Side-chain replacements in a minibinder for a DUF1934 protein

The target is a DUF1934 domain-containing protein from Lapidilactobacillus.

Target sequence: MVPHTAIQVQLTTKIDQGGVIETHQFTETGELTQKGTTLYLRYQEHQGEQPAVPVTFKLQTDQLLLTRGTTELRSQLLFQEQQTTTGQYQTVYGNLALTTQTTKFQVELDLPHLTGQIAVDYQLFSGDNLLGKYELRLIFNK

Starting binder sequence: MISAEELLARIRAALEEDGGRRLRVFYQFLYFGDPEVARAFEPEIRRLIREAEERERRRRRRR

Predicted structure:
């Protein structure tokens, strides 16, 4: 098993915050690493002329951990099918506590061909306050 | 970890102490922010920045 394999990543997230709907799309080159039953997908996310933001997806049998950013500004969201999980948004003003409710969690992998698809629908809360509803779709290949 | 209310209170306090921090707040939350998380706070952050600007204008006028 090659520990670090180059792949193409397409990430689309449909974001619904208070009825305002946006779609964010990224196409990036990244790397895929398999360690036992855990799959790591890492890439640098680019938007315009902004500095690139490191992104890691850690995929396990029944959960997905999304980490985005660096130590001074970093989100960590955990998705588990049919469960409510805790996450955080680390800032210089404090680490914001988040709650994630996952309503859809689907993964299709064809690792011998280095392809896969991840679909996660979730709601994000701070306390009882709904921050938004999200549809995350990730495709990797090559 | 803190609540959204406490986070916004800390940001407001920082802006009241030094209005020049508007640029740091703007960049951290609106420019560099995670789109799923930070954008949920965009209206609040923009309001806090505007309030800081108005406080600075009032302070200058009272001299």
């Amino acid at each position: 098993m090659v520990p670090h394999t180059a792949i193409q990543v397409q990430l689309t997230t449909k974001i619904d915050q208070g009825g305002v709907i946006e779609t964010h799309q990224f196409t990036e080159t990244g790397e895929l690493t398999q360690k036992g039953t855990t799959l790591y997908l890492r890439y640098q996310e680019h938007q315009g002329e902004q500095p690139a933001v490191p992104v890691t997806f850690k995929l396990q049998t029944d959960q997905l951990l999304l980490t985005r950013g660096t130590t001074e500004l970093r989100s960590q969201l955990l998705f588990q099918e049919q469960q409510t999980t805790t996450g955080q948004y680390q800032t210089v003003y404090g680490n914001l506590a988040l709650t994630t409710q996952t309503t859809k969690f689907q993964v299709e992998l064809d690792l011998p061909h280095l392809t896969g698809q991840i679909a996660v629908d979730y709601q994000l809360f701070s306390g009882d306050n709904l921050l938004g509803k999200y549809e995350l779709r990730l495709i990797f290949n090559k | 970890m803190i609540s959204a209310e406490e986070l916004l209170a800390r940001i407001r306090a920082a802006l009241e102490e030094d209005g020049g921090r508007r640029l740091r707040v703007f960049y951290q939350f609106l420019y560099f922010g995670d789109p799923e998380v930070a954008r949920a706070f965009e209206p609040e952050i923009r309001r806090l920045i505007r309030e800081a600007e108005e406080r600075e204008r009032r302070r200058r006028r009272r001299r």

All structures and binding effects here are computed estimates that only experiment could confirm.

The R10F/V25Y change seems, in prediction, to hurt binding badly relative to the starting binder, which serves as the reference until a variant improves on it. Both original residues touch target Y93, and R10 also hydrogen-bonds to its backbone. The variant cannot be placed reliably on the target. Phenylalanine cannot supply that bond, and two added rings may crowd the site.

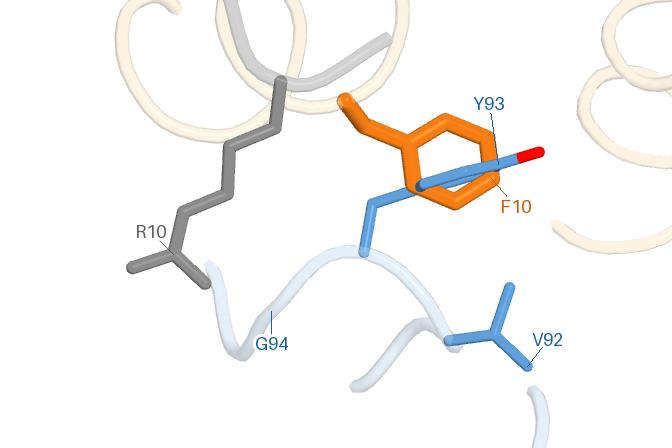
Binder R10F near target V92, Y93 and G94, with the variant laid onto the earlier pose (old side chain gray, new one orange, target residues blue). Each close-up shows one of several predicted models, with close polar atoms joined by dashes; the text follows the consensus of the predictions, so the two can differ.

The predicted grip of the L7K/F41Q variant loosens sharply. In the reference, binder L7 and F41 both lie against target L96, with L7 also reaching Y93 and F41 reaching L131. No dependable binding geometry emerges for the variant, plausibly because charged and polar groups suit this hydrophobic surface poorly.

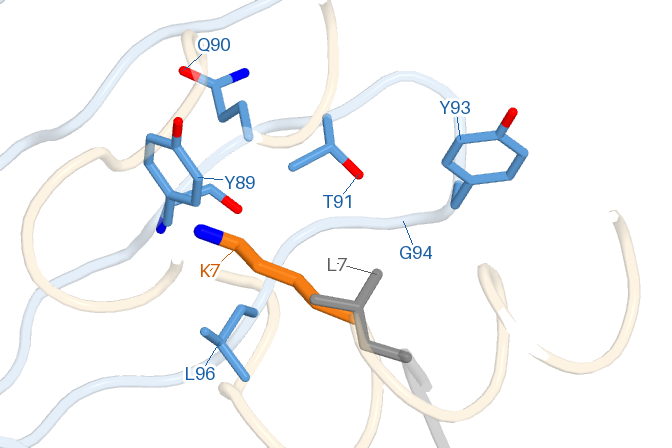
Binder L7K near target T91, Y93 and L96, with the variant laid onto the earlier pose.

Following P35Q/E36D, the binder is predicted to bind more strongly. At the start of its third helix, P35 rests on target H24, whereas Q35 only grazes target Q47. Binder E36 hydrogen-bonds to target T13; the shorter D36 instead touches I15, hydrogen-bonds to H24 and forms a salt bridge with R68, keeping a backbone bond to Y134. The new charge pairing may outweigh what is lost, including the bond from binder R39 to target H24, though neither replacement is tested alone. This variant becomes the reference.

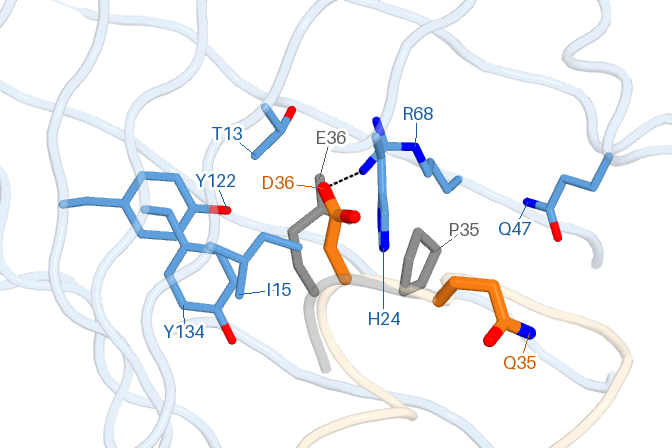
Binder P35Q/E36D with target T13, I15, H24, Q47, R68 and Y134.

The complex bearing I2W/Q35E is likely, by computation, much looser than the reference. Binder I2 touches target G94 and pairs its backbone with N95 and A97, while Q35 makes little contact. The variant's position is uncertain, but a bulky tryptophan could disturb that backbone pairing, and the glutamate adds negative charge between binder D34 and D36.

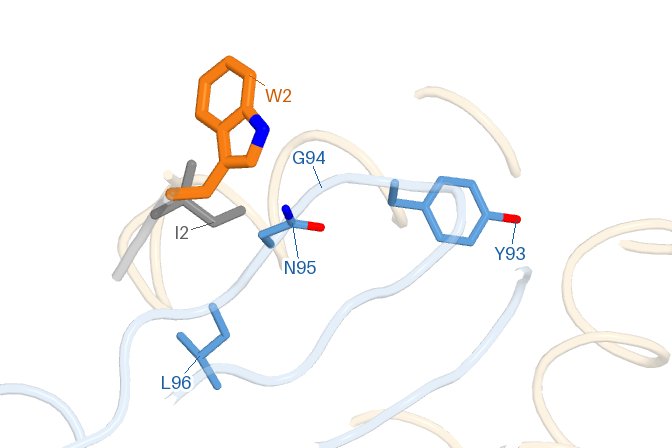
Binder I2W near target Y93, G94, N95 and L96.

The A4V/Q35S change is predicted to hurt greatly. Binder V4 sits against target L96, which A4 only brushes, and S35 is as peripheral as Q35. Although binder D36 and V37 gain contacts, L7 leaves target L96, F29 leaves Y93, and I2 loses its backbone bond to A97. The branched valine may displace the binder's N-terminal segment.

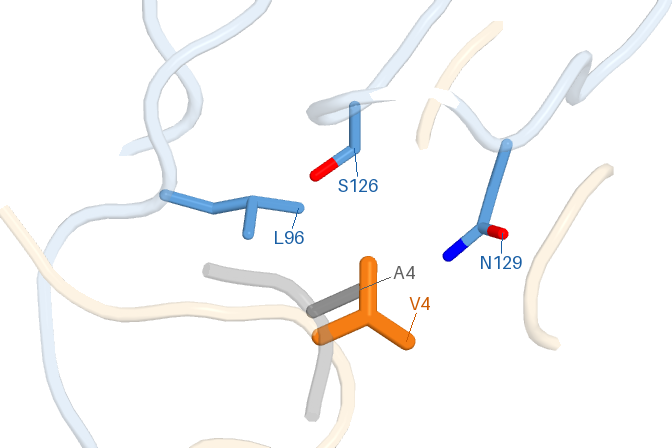
Binder A4V near target L96, S126 and N129.

The modelled grip of the L7F/V25I variant loosens. Binder F7 keeps the leucine's contacts with target Y93 and L96 and adds T91, while I25 touches Y93 as the valine does. Contacts also grow elsewhere, so they do not explain the decline.

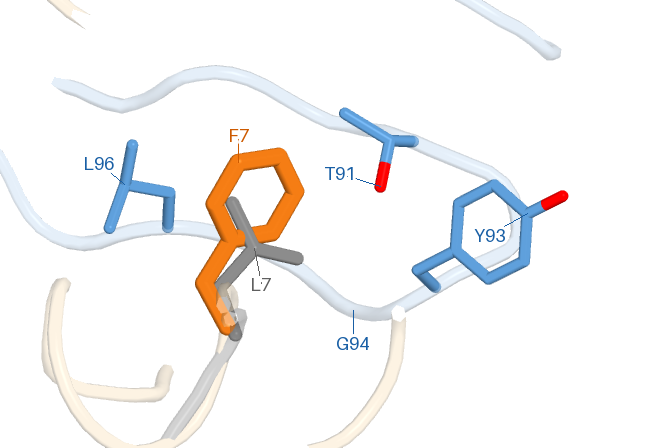
Binder L7F near target T91, Y93, G94 and L96.

Following R24Q/V37I, the binder is expected to bind more strongly. In the second helix, R24 only skims the target, but Q24 lies against target Y93 and hydrogen-bonds to it. In the third, V37 touches target Y89, whereas I37 also reaches L77, L98 and L124. The extra methylene appears to fill a hydrophobic hollow, and either replacement or both could supply the gain. The reference now carries this pair along with P35Q/E36D.

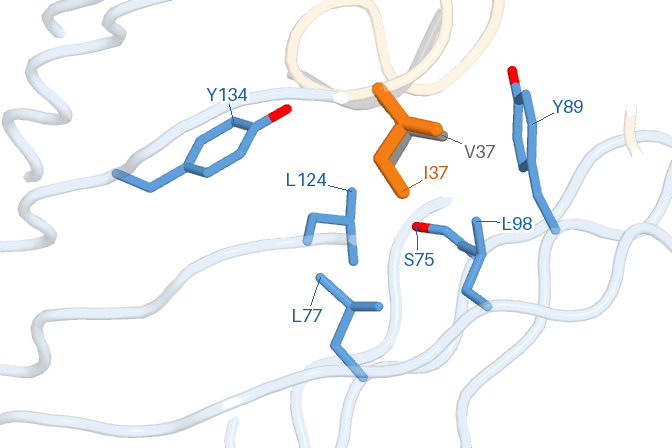
Binder V37I among target L77, Y89, L98 and L124.

The complex bearing Q28R/F32N is predicted to be looser than the reference. Binder R28 gains a salt bridge with target E72 but gives up the glutamine's contacts with L73 and V92. Binder N32 loses the phenylalanine's close fit against target P51, and Q24 parts from Y93. A probably exposed salt bridge seems poor compensation for this packing.

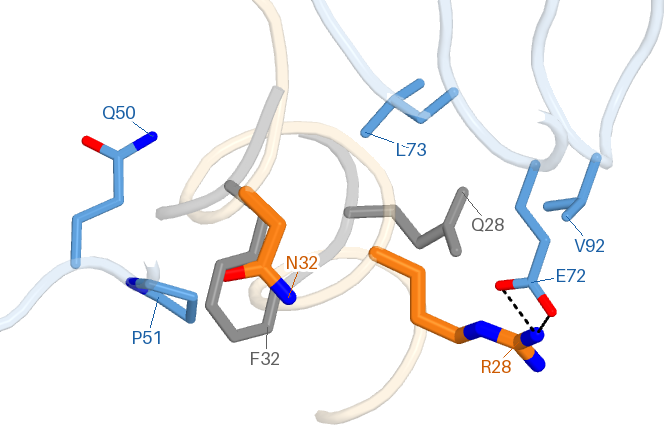
Binder Q28R/F32N with target Q50, P51, E72, L73 and V92.

The V25F/Q28R change also seems to hurt computed binding. Binder F25 fails to keep the valine's contact with target Y93, and R28 merely grazes L73, this time without a salt bridge. Binder R10 and F26 come against Y93 as Q24 and F29 leave it, suggesting that the larger side chains rearrange the fit around the tyrosine.

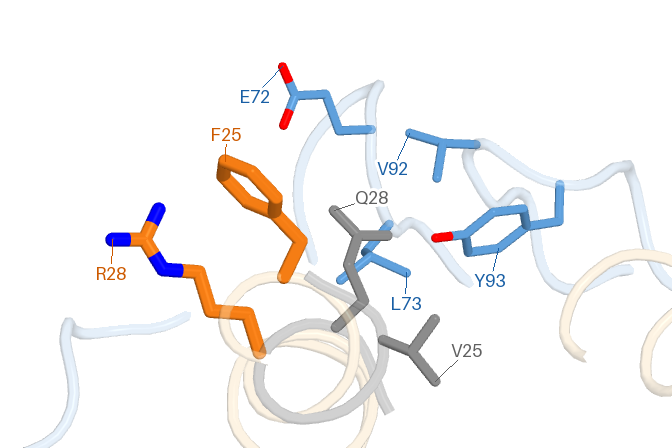
Binder V25F/Q28R with target E72, L73, V92 and Y93.

The predicted grip of the R22A/A40L variant loosens. Binder position 22 has no lasting target contact with either residue. Binder L40 keeps the alanine's contact with target L131 and adds contact and a backbone hydrogen bond with Q17. However, binder Q24 loses target Y93 and M1 loses N95, so the cost may be indirect.

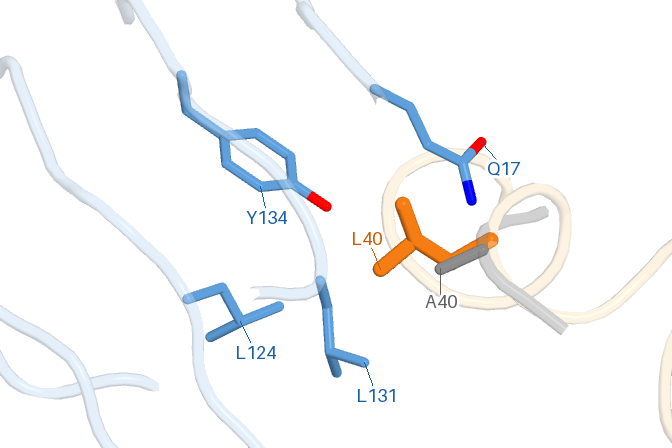
Binder A40L near target Q17, L124, L131 and Y134.

Following L7F/I11V, the binder is modelled to bind more weakly. Here binder F7 touches target T91 and Y93 but loses L96. The smaller V11 still reaches Y93, as I11 does, but binder Q24 and F29 no longer do. Enlarging one side chain of the first helix and trimming another apparently does not preserve the fit.

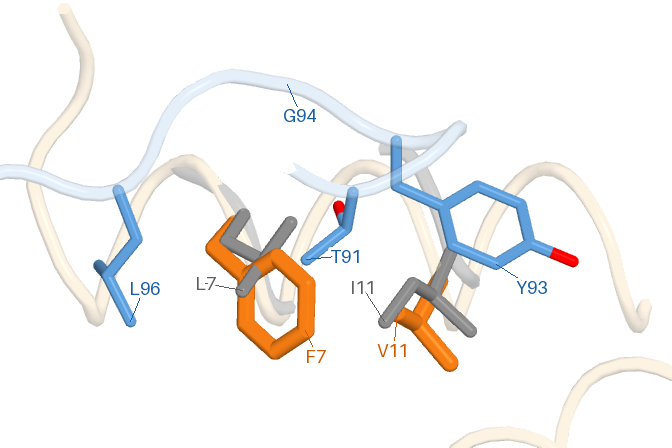
Binder L7F/I11V with target T91, Y93, G94 and L96.

The complex bearing F32N/A40L is, in prediction, likely no different from the reference, which is retained. Binder N32 again loosens the contact with target P51, and L40 again adds Q17, while I37 loses target L124 and F41 loses L131. Gains and losses may cancel. The result hints that Q28R and R22A account for the earlier declines with these replacements, without proving it.

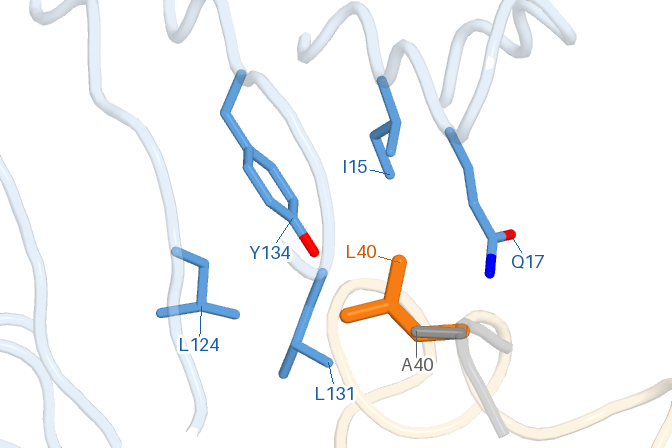
Binder A40L near target I15, Q17, L124, L131 and Y134.

The R10Q/D34Q change is predicted to hurt severely. Binder R10 hydrogen-bonds to the backbone of target Y93. Binder D34, in the loop before the third helix, forms a salt bridge with target R68, a hydrogen bond to S75 and a backbone bond to Y89. The variant has no trustworthy placement, but neutral Q34 cannot form the salt bridge, and Q10 may be too short to replace the arginine.

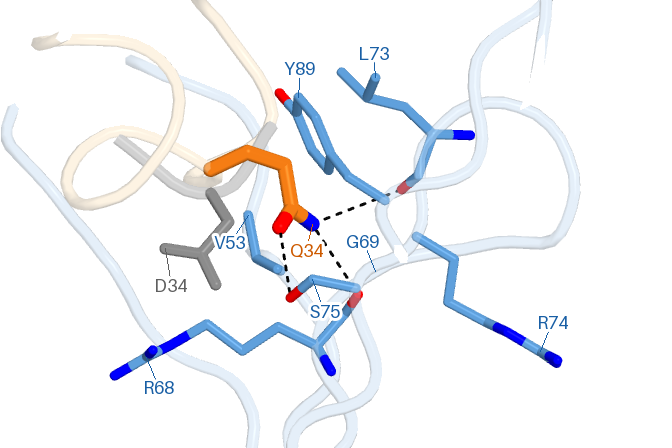
Binder D34Q near target R68, S75 and Y89.

The computed grip of the Q24V/D34E variant loosens sharply. Binder V24 loses the glutamine's hold on target Y93. Binder E34 keeps the links to target R68 and S75 but loses the backbone bond to Y89, and binder A4, Q28 and F29 lose contacts too. Its charge is unchanged, so the longer side chain may be shifting the loop, adding to the loss at position 24.

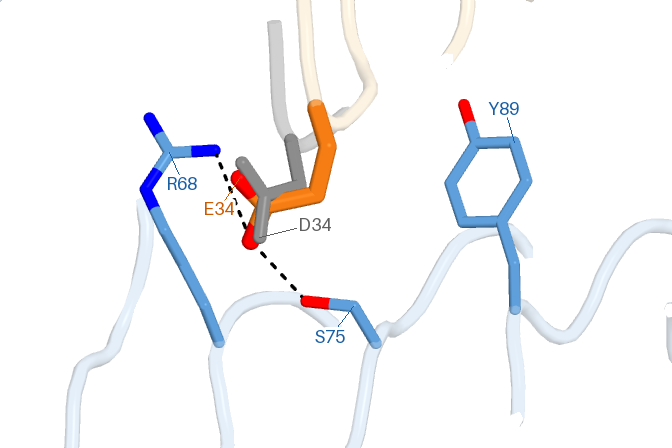
Binder D34E with target R68, S75 and Y89.

Following I11P/Q28F, the binder is expected to bind far more weakly. Binder I11 ordinarily touches target Y93, and Q28 lies against L73 and V92, but the variant's arrangement cannot be established. Proline lacks the backbone NH needed within a helix and may distort the first one; the ring at position 28 may also be too bulky.

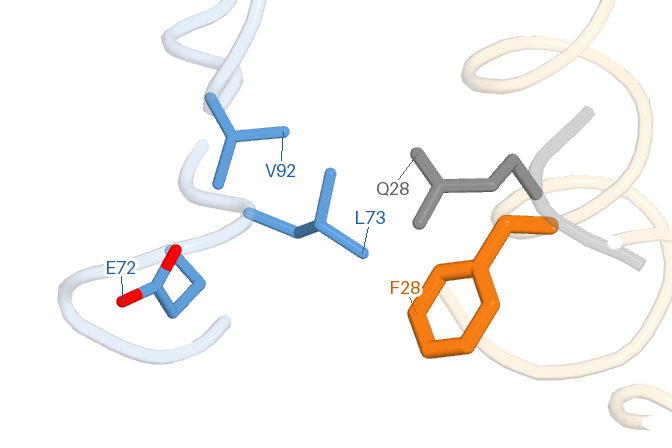
Binder Q28F near target E72, L73 and V92.

The modelled complex bearing A14E/Q24A is likely looser than the reference. Binder E14 touches target Y93 as the alanine does, with no new polar bond. Binder A24 has neither the reach nor the amide of glutamine and loses Y93, as does neighbouring V25. Reduced enclosure of the tyrosine is a plausible cause.

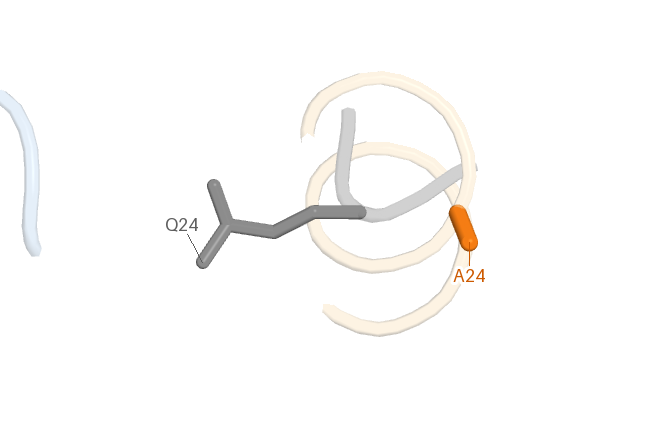
Binder Q24A, with the old binder laid onto the new pose and no target residue close enough to be drawn.

The I11T/Y31S change seems to hurt predicted binding. Binder T11 loses the isoleucine's contact with target Y93, and S31 only brushes target Q50, on which the tyrosine rests. Binder Q24 also sits less closely against Y93. Both replacements are smaller and more polar, and probably leave too little surface for packing.

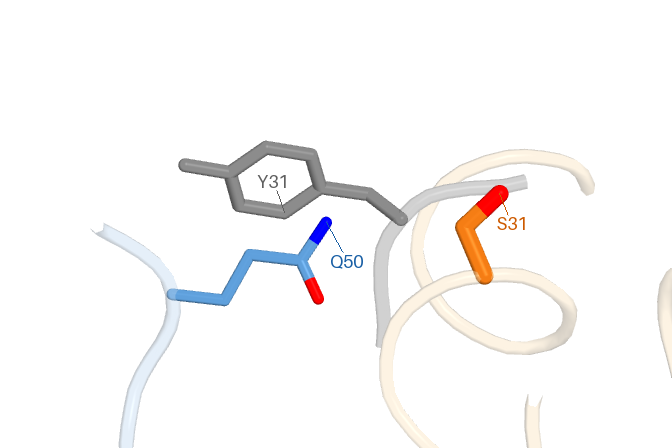
Binder Y31S near target Q50.

The expected grip of the I2L/Q24I variant loosens. Binder L2 preserves the contact with target G94 and the backbone pairing with N95 and A97, and adds contact with N95. Binder I24 scarcely reaches target Y93 and cannot make the glutamine's hydrogen bond, making it the likelier source of the decline.

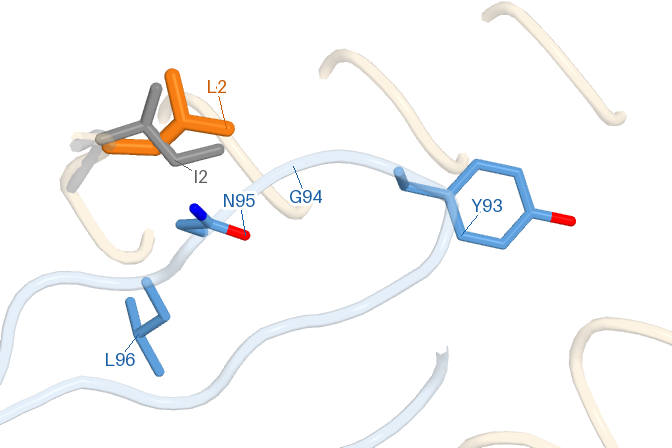
Binder I2L near target Y93, G94, N95 and L96.

The best design overall carries R24Q/P35Q/E36D/V37I. It is predicted to bind far better than the starting binder, with a confidently modelled interface.

Final binder sequence: MISAEELLARIRAALEEDGGRRLQVFYQFLYFGDQDIARAFEPEIRRLIREAEERERRRRRRR

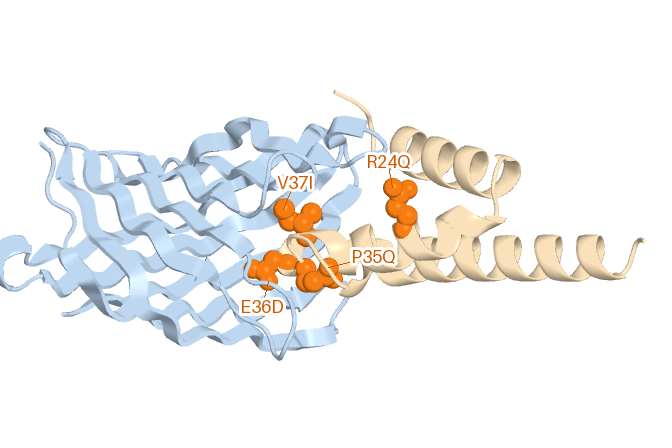
The whole final complex, with the target pale blue, the binder pale orange and side chains that differ from the start as orange spheres.

The predictions favor a binder that closely surrounds target Y93, using aliphatic L7, I11 and V25, small A14, aromatic F29, and hydrogen bonds from R10 and Q24. Every variant that replaces Q24 with a nonpolar residue fares worse, as does every one with a larger side chain at 7 or 25, though all carry a second replacement. Nearby, the favored binder pairs its I2 backbone with target N95 and A97, keeps position 4 small, and rests Q28 on target L73 and V92 and Y31 on Q50.

Around the third helix, the predictions favor short acidic side chains at binder positions 34 and 36, both paired with target R68. They favor isoleucine at 37 against target L77, Y89, L98 and L124, and a large hydrophobe such as F41 against L96 and L131. Binder positions 32 and 40 appear more tolerant. The predictions argue against polar groups on the hydrophobic patches, proline within the first helix, lengthening or neutralizing D34, and extra bulk that gains a local contact while disturbing the fit around target Y93.